# Fitting a minibinder to a family 113 glycoside hydrolase

Let's begin with a tryptophan. It sat in a loop of our target, a family 113 glycoside hydrolase from Subdoligranulum variabile, and both a strand and a helix of a 63-residue minibinder gathered around its broad ring.

The target: MGAVDVMASSGYYPVGSIGQNLDRIEQVVRRMNKPFFFAEAGCMRVQGSAQVPNDWTLQGARDDEEQNRWYQALFAALATRPWLRGAALWDWPLDAAHDSAYSFCHAPALATIRDAWQR

The starting binder: MNNPWVLLDFKTKKVHILTRKSKIFKAMKLVSDKLGSEFKVLKVIDIKTPKEDLRYVTLQEIN

Modelled complex:
Amino acid sequence: MGAVDVMASSGYYPVGSIGQNLDRIEQVVRRMNKPFFFAEAGCMRVQGSAQVPNDWTLQGARDDEEQNRWYQALFAALATRPWLRGAALWDWPLDAAHDSAYSFCHAPALATIRDAWQR
Amino acid sequence: MNNPWVLLDFKTKKVHILTRKSKIFKAMKLVSDKLGSEFKVLKVIDIKTPKEDLRYVTLQEIN
């Protein structure tokens, strides 16, 4: 098995169903009594991405608030579920040339992430 | 060259930079500056999937 210390799942759930999916996962996590993280999670700065955040091919107008609403929902869900230890957010750009639609280095999502982290 | 994930661990209050590559040191400083946190670089070295959407992830500290 090669397991070390953590359970994980992809966290690219639609903004409206993050809680529903977490409630399903919670039952397994409680049985296993191990820390749980989203192994990857994020949302693009593209109109509609919060409804299908796993769709990296989605095209549309840039929409920074779309990404922000998704992160607000993620951290609201995390705040009430101490068994959800955190998330690996996709992605941080290596430099300006690597700034992707998923990159969370822009307001308002960056501010939302920072505020949640520093609470 | 691939962008990293940023792992936020709310229990330990640690930030981890996750990558399958080891050369991301500039990104580390920018993340630290923006989030106000110290962090480590971790490499994903193994993933096992015993159930459909659940995984065990093996991480190794590098520097």

That tryptophan was W92. The binder's first strand ran alongside target A87 to L89, while its helix reached from target L94 toward the helix carrying W117. Every structure and binding change here was computed from a prediction of the interface, and none was measured.

Each step made one or more swaps in the best binder so far, which I'll call the baseline. Swapped residues always belong to the binder, and the partners they touch belong to the target.

## 1. V31I

We began in the helix, where V31 rested against target W92. The V31I variant showed poorer predicted binding and was dropped. It had no reliable pose, so I can only suggest that the extra methyl group crowded the ring.

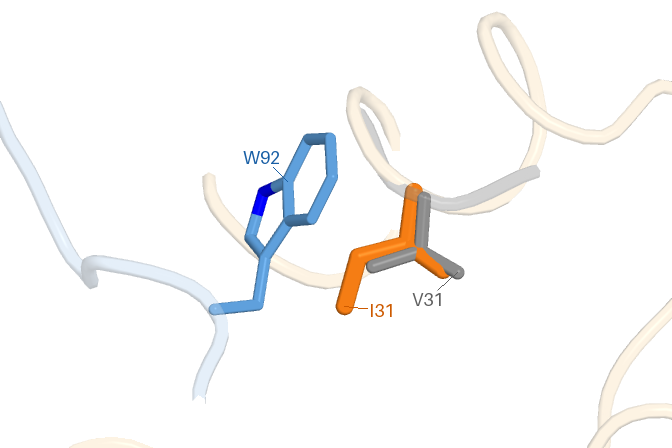
V31I beside target W92, with the old side chain in gray, the new one in orange and the target in blue. The close-ups each come from a single predicted structure, whose polar contacts are dashed; only those that persist from model to model count as bonds in the text.

## 2. F10V

F10, in the loop after the first strand, nestled among target F75, L78, A116 and W117, with a backbone hydrogen bond to R85. Seemingly, the F10V variant's modelled affinity was lower than the baseline's, so F10 stayed. No trustworthy complex emerged, but valine was probably too small for that hydrophobic pocket.

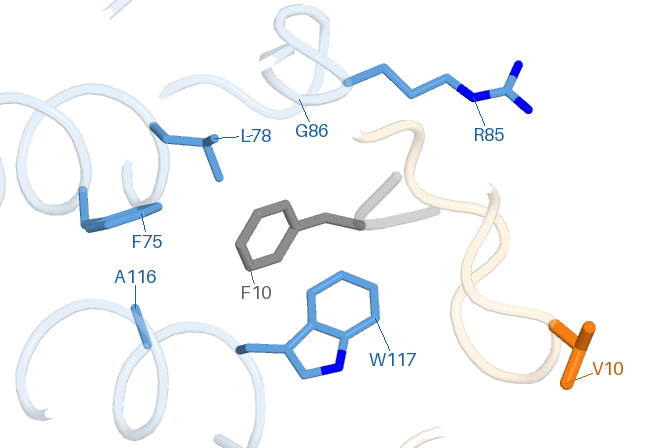
F10V laid onto the earlier pose, among target F75, L78, A116 and W117.

## 3. L8Q, F25D and G36E

L8, in the first strand, touched target F75, L89 and W117 and paired its backbone with A87. Neither F25 in the helix nor G36 just beyond it had a steady partner. Against the baseline, the trio lowered predicted affinity and was discarded. The binder's placement was uncertain. Polarity at position 8 was a plausible cost, though any of the swaps could have contributed.

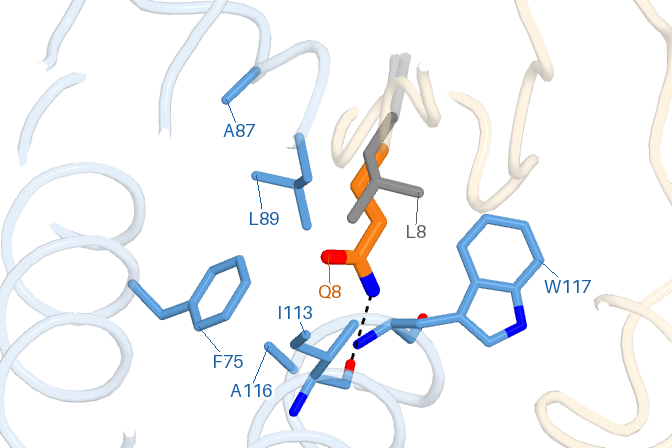
L8Q among target F75, A87, L89 and W117.

## 4. L8E

Here the same leucine, lying against target F75, L89 and W117, became glutamate. Predicted affinity went down, and leucine was retained. There were no dependable contacts to inspect, but moving a charge from water into hydrophobic surroundings is expensive, which likely mattered.

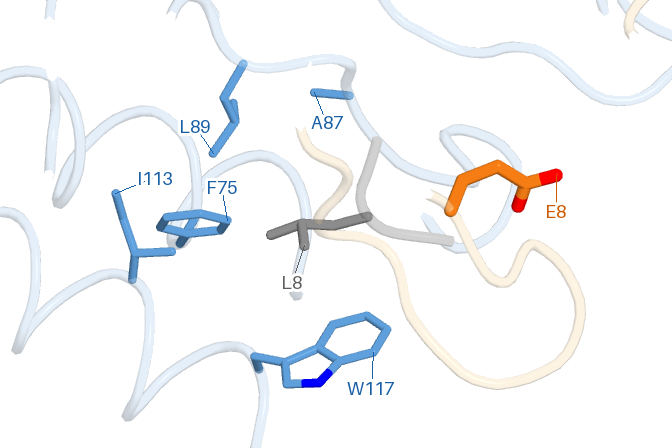
L8E overlaid on the earlier pose, with target F75, L89 and W117.

## 5. N3D

N3, in the opening loop, lay along target W90 to P93 and hydrogen-bonded to D91 and the backbones of L94 and H98. In the modelled complex, N3D was an affinity-reducing change and was rejected. The pose was unresolved. Aspartate lacks the amide's hydrogen-bond donor, and its charge may also have repelled target D91.

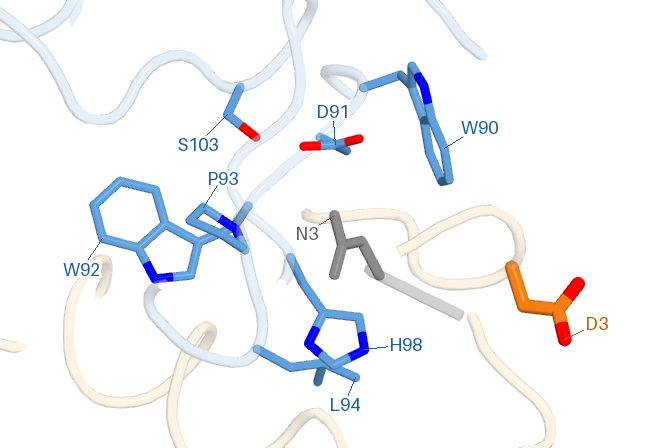
N3D laid onto the earlier pose, near target D91, W92, L94 and H98.

## 6. N3G

Next, the side chain that bonded to target D91 was removed altogether. Upon N3G, the complex was predicted to form less readily, and the baseline stood. No convincing arrangement appeared. Since glycine brings no charge, the simplest reading of both swaps was that the amide itself mattered.

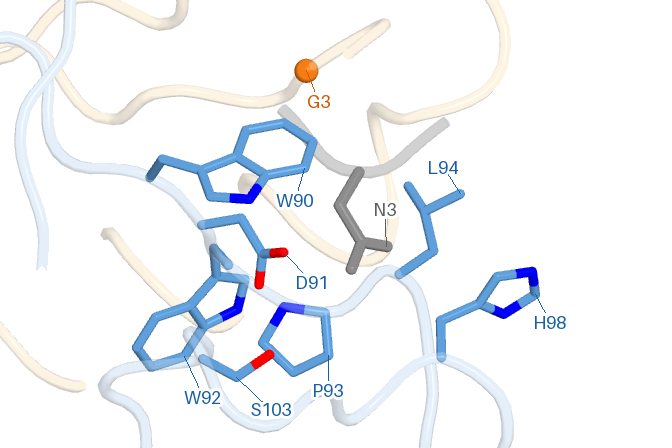
N3G overlaid on the earlier pose, beside target W90 to L94 and H98.

## 7. N3K, L8I and D53P

This step changed N3, the partner of target D91, and L8, beside target L89 and W117. It also changed D53 in the fourth strand, which had a salt bridge to target R24 and a backbone hydrogen bond to S9. The variant showed poorer computed binding and was set aside. With no firm pose, I can't separate the lost amide from the reshaped leucine or the proline in a strand.

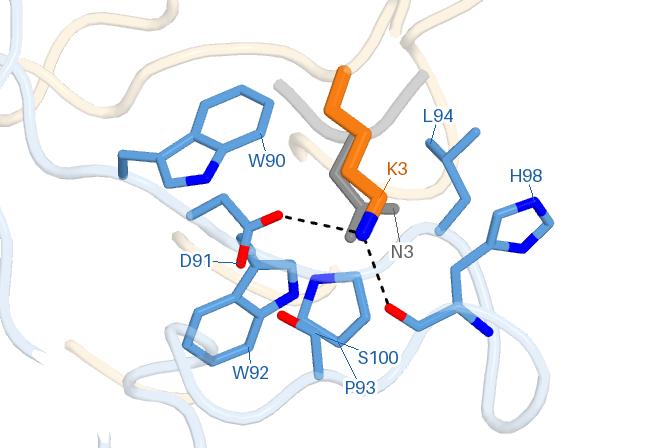
N3K near target D91, W92, L94 and H98.

## 8. L8I, K48P and L59F

L8 faced target F75, L89 and W117. K48, in the third strand, had no lasting contact, and L59, in the fourth, only grazed target V4. The variant's predicted affinity seemed lower than the baseline's, so nothing was kept. Its contacts could not be trusted. Proline may have disrupted its strand, but that swap was not isolated.

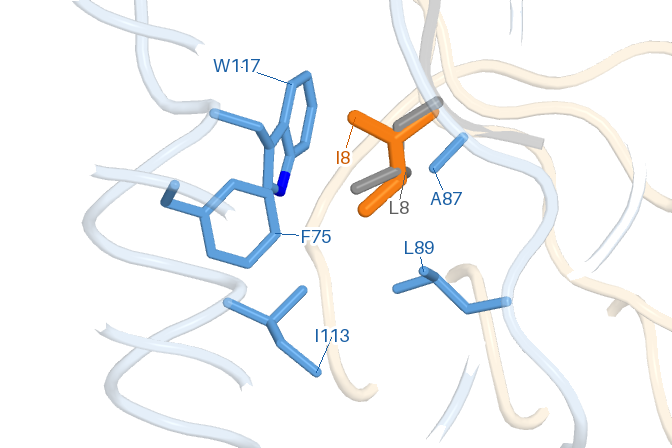
L8I among target F75, A87, L89 and W117.

## 9. M1L, L7I and L30N

At the binder's tip, M1 touched target L94. In the first strand, L7 covered target F37, A87 and A88, and in the helix, L30 met W92. Relative to the baseline, these swaps lowered modelled affinity and were abandoned. The binder found no clear position. A polar residue beside the tryptophan was one possible cause, and altered strand packing was another.

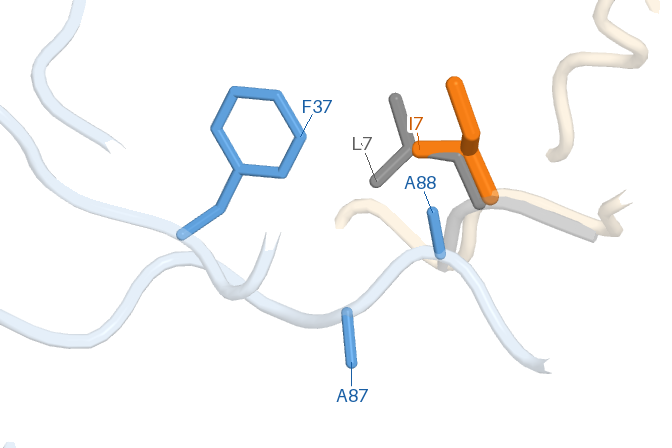
L7I beside target F37, A87 and A88.

## 10. K11F, K13F and D46Q

Loop residue K11 leaned on target R85, and K13, in the second strand, hydrogen-bonded to the backbone of W117. D46, in the third strand, had no regular partner. Predicted affinity for the variant fell, leaving the baseline in place. No reliable structure explained why, though phenylalanine could not have reproduced lysine's polar interactions.

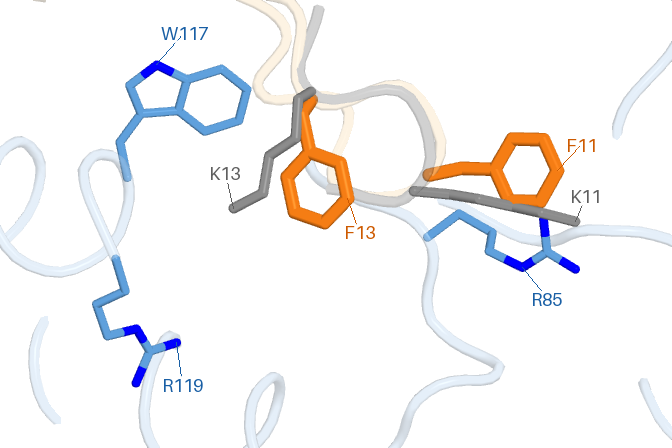
K11F and K13F with target R85, W117 and R119.

## 11. F10L

We returned to F10 and its pocket of target F75, L78, A116 and W117. For the binder in the computed complex, F10L was an affinity-reducing swap and went no further. The pose was doubtful. Taken with valine, this suggested that hydrophobicity alone was insufficient and that the pocket preferred a large, flat ring.

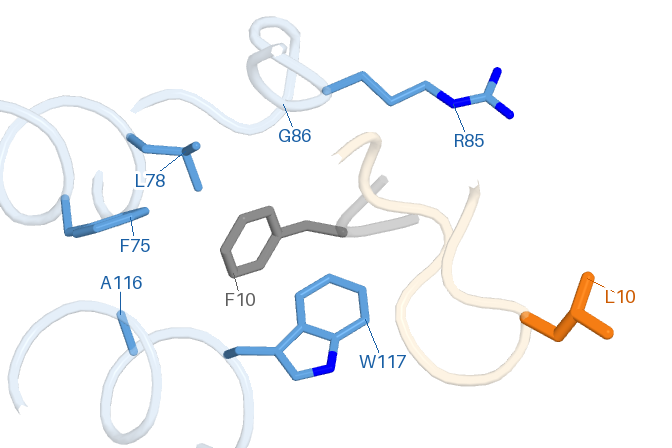
F10L laid onto the earlier pose, among target F75, L78, A116 and W117.

## 12. W5Y, D9F and V15M

In the first strand, W5 hydrogen-bonded to target E40 and lay over A88 to W90, while D9 touched target F37 and formed a salt bridge with R85. V15, in the second strand, met target W117. With these swaps, the complex was expected to form less readily, and none was retained. The geometry was too uncertain to say whether the smaller ring at 5 or the added bulk at 9 or 15 was responsible.

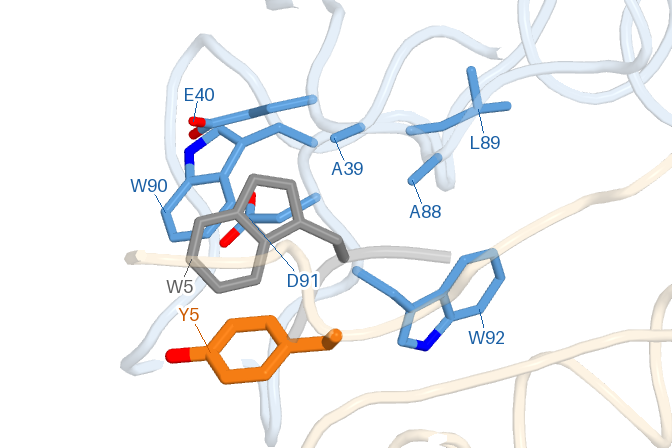
W5Y near target A39, E40 and A88 to W92.

## 13. L8Q

Now glutamine alone replaced the leucine facing target F75, L89 and W117. The L8Q variant showed weaker predicted binding and was dropped. Again there was no credible pose. Glutamine is neutral, so the trouble it shared with glutamate was probably polarity in a greasy spot.

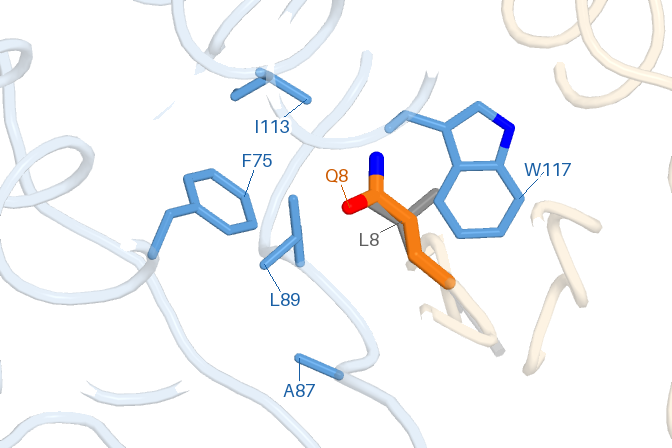
L8Q beside target F75, L89, I113 and W117.

## 14. F10I, V57I and L59F

F10 occupied the pocket by target F75 and W117. In the fourth strand, V57 brushed target V4, V6 and A8, and L59 brushed V4. Compared with the baseline, modelled affinity appeared lower, and the set was rejected. No pose was secure. Loss of the ring at 10 would fit the earlier results, although the other swaps could not be cleared.

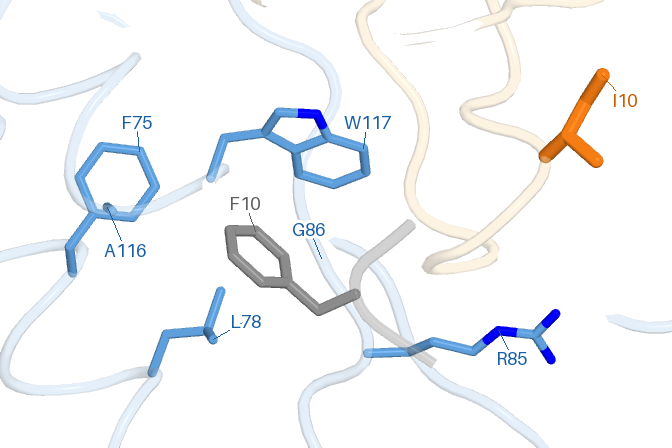
F10I overlaid on the earlier pose, with target F75, L78, A116 and W117.

## 15. L8Q, F25N and E38K

L8 sat against target F75, L89 and W117, whereas helix residue F25 and loop residue E38 made no consistent contact. The combination took predicted affinity below the baseline, which remained the starting design. The interface was undefined, but L8Q had been unfavorable alone and may have sufficed here.

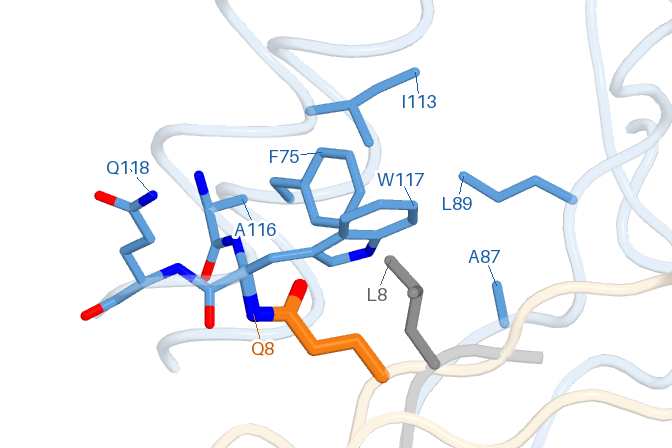
L8Q among target F75, L89, A116 and W117.

## 16. A27P

A27, in the binder's helix, rested on target L94. Predicted affinity for the A27P variant went up by a large margin, and it became the baseline.

The proline itself had no steady target contact, but the pose shifted. Binder W5 stopped packing against target E40 and hydrogen-bonded to the backbone of A39. Binder F10 reached target G86, and K13 settled against W117. Meanwhile, N3 lost its hydrogen bond to the backbone of target H98, and P4 lost its backbone pairing with W92.

Proline restricts the backbone and often bends or starts a helix, so it may have reshaped this one and reseated the binder. The contacts alone did not explain so large a gain.

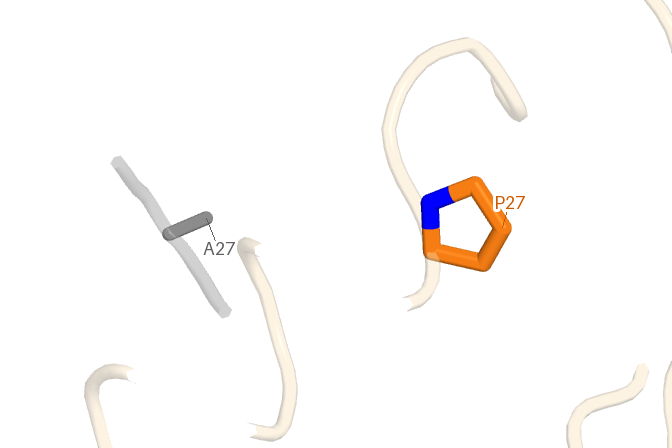
A27P, with the old binder laid onto the new pose and no target residue near enough to draw.

## 17. L8I

In the new baseline, L8 touched target L89, W92 and W117 and still paired with A87. In the modelled complex, L8I was roughly affinity-neutral, so leucine stayed. Isoleucine kept the same partners, while binder N3 gained contact with target H98 and S37 hydrogen-bonded to W117. In this pose, either hydrophobic shape apparently served.

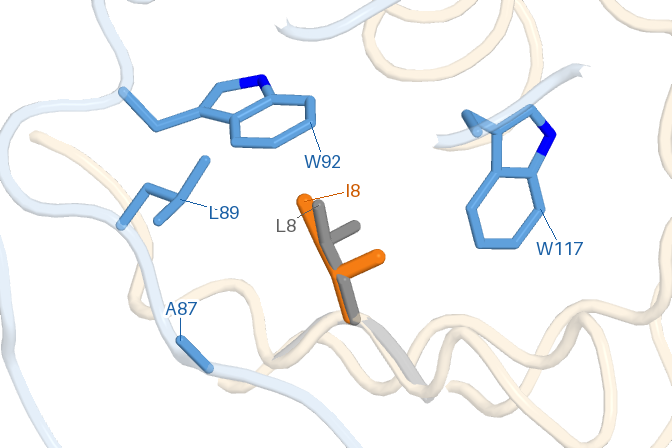
L8I with target A87, L89, W92 and W117.

## 18. G36E

G36, in the loop after the helix, now had a backbone hydrogen bond to target Q118. Upon G36E, the complex was predicted to form more readily, and the swap joined A27P in the baseline.

The glutamate gave up that bond, lay against target R114 and formed a salt bridge with it. Pairing opposite charges likely supplied the gain. Recall that this swap was part of the losing set in step 3, with other swaps and on an earlier baseline. A group's result need not describe each member.

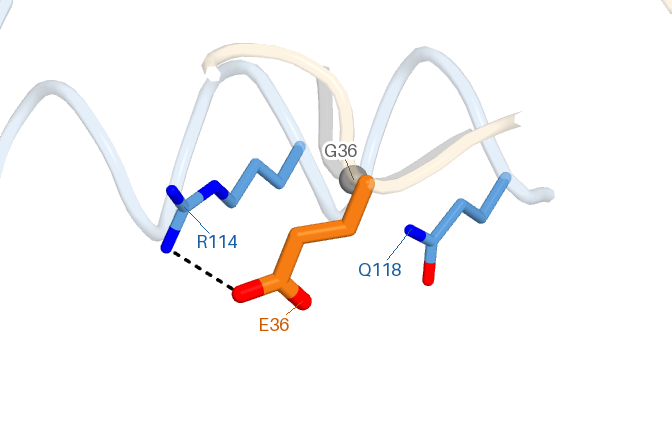
G36E beside target R114 and Q118.

## 19. D9N, K23N and E61R

D9 touched target F37 and held its salt bridge with R85. K23, just before the helix, had no stable partner, and E61, in the fourth strand, lay against target W117 and hydrogen-bonded to it. The variant showed better predicted binding, and all three swaps were carried forward.

N9 kept target F37 but lost R85, and N23 lightly touched L94. R61 stayed against target W117, now bonding to its backbone. Elsewhere, binder P4 gained packing with target W92, and F10 lost G86. Arginine suits both aromatic rings and backbone carbonyls, so it may have helped, but no swap could be credited alone. The salt bridge at 9 was evidently dispensable in this combination.

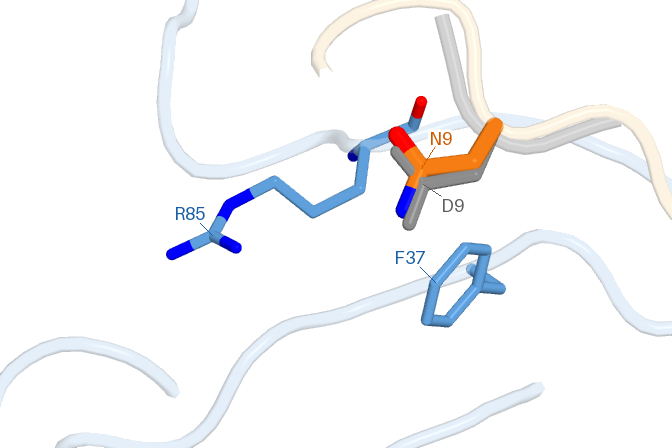
D9N beside target F37 and R85.

## What this target wanted

The best design came from step 19 and carried D9N, K23N, A27P, G36E and E61R. Its predicted binding was far better than the starting binder's, and its interface was modelled with confidence.

Its sequence: MNNPWVLLNFKTKKVHILTRKSNIFKPMKLVSDKLESEFKVLKVIDIKTPKEDLRYVTLQRIN

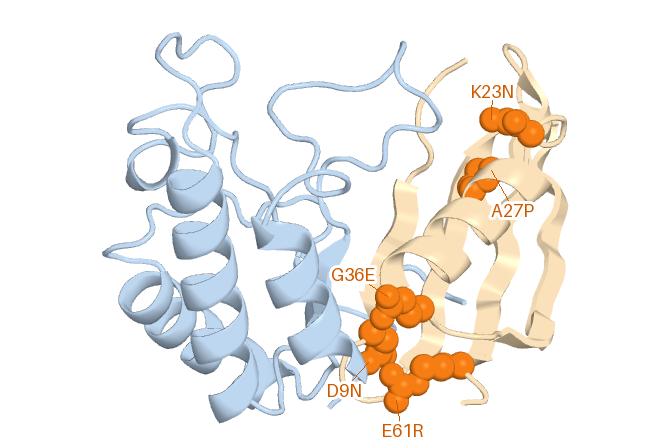
The whole final complex, with the target in pale blue, the binder in pale orange and side chains that differ from the start as orange spheres.

So what should you take home? The predictions favored a binder strand paired with the target's backbone at A87, with hydrophobic side chains covering target W92 and W117. Binder position 10 did best with phenylalanine in the pocket of target F75, L78, A116 and W117. Position 8 favored leucine, with isoleucine about equal once proline occupied 27. Position 3 favored asparagine beside target D91, and position 31 preferred valine to isoleucine against W92, although both were tested only on the starting design.

Around that core, the predictions favored proline at binder position 27, perhaps for its effect on the pose, and glutamate at 36, opposite target R114. Asparagines at 9 and 23 with arginine at 61 were favored as a set. The early contacts from binder D53 to Y56 were absent from the final interface, so they appeared less central.

The swaps to avoid, as far as these predictions went, were polar side chains at 8, smaller aliphatic ones at 10, extra bulk at 31 and loss of the amide at 3.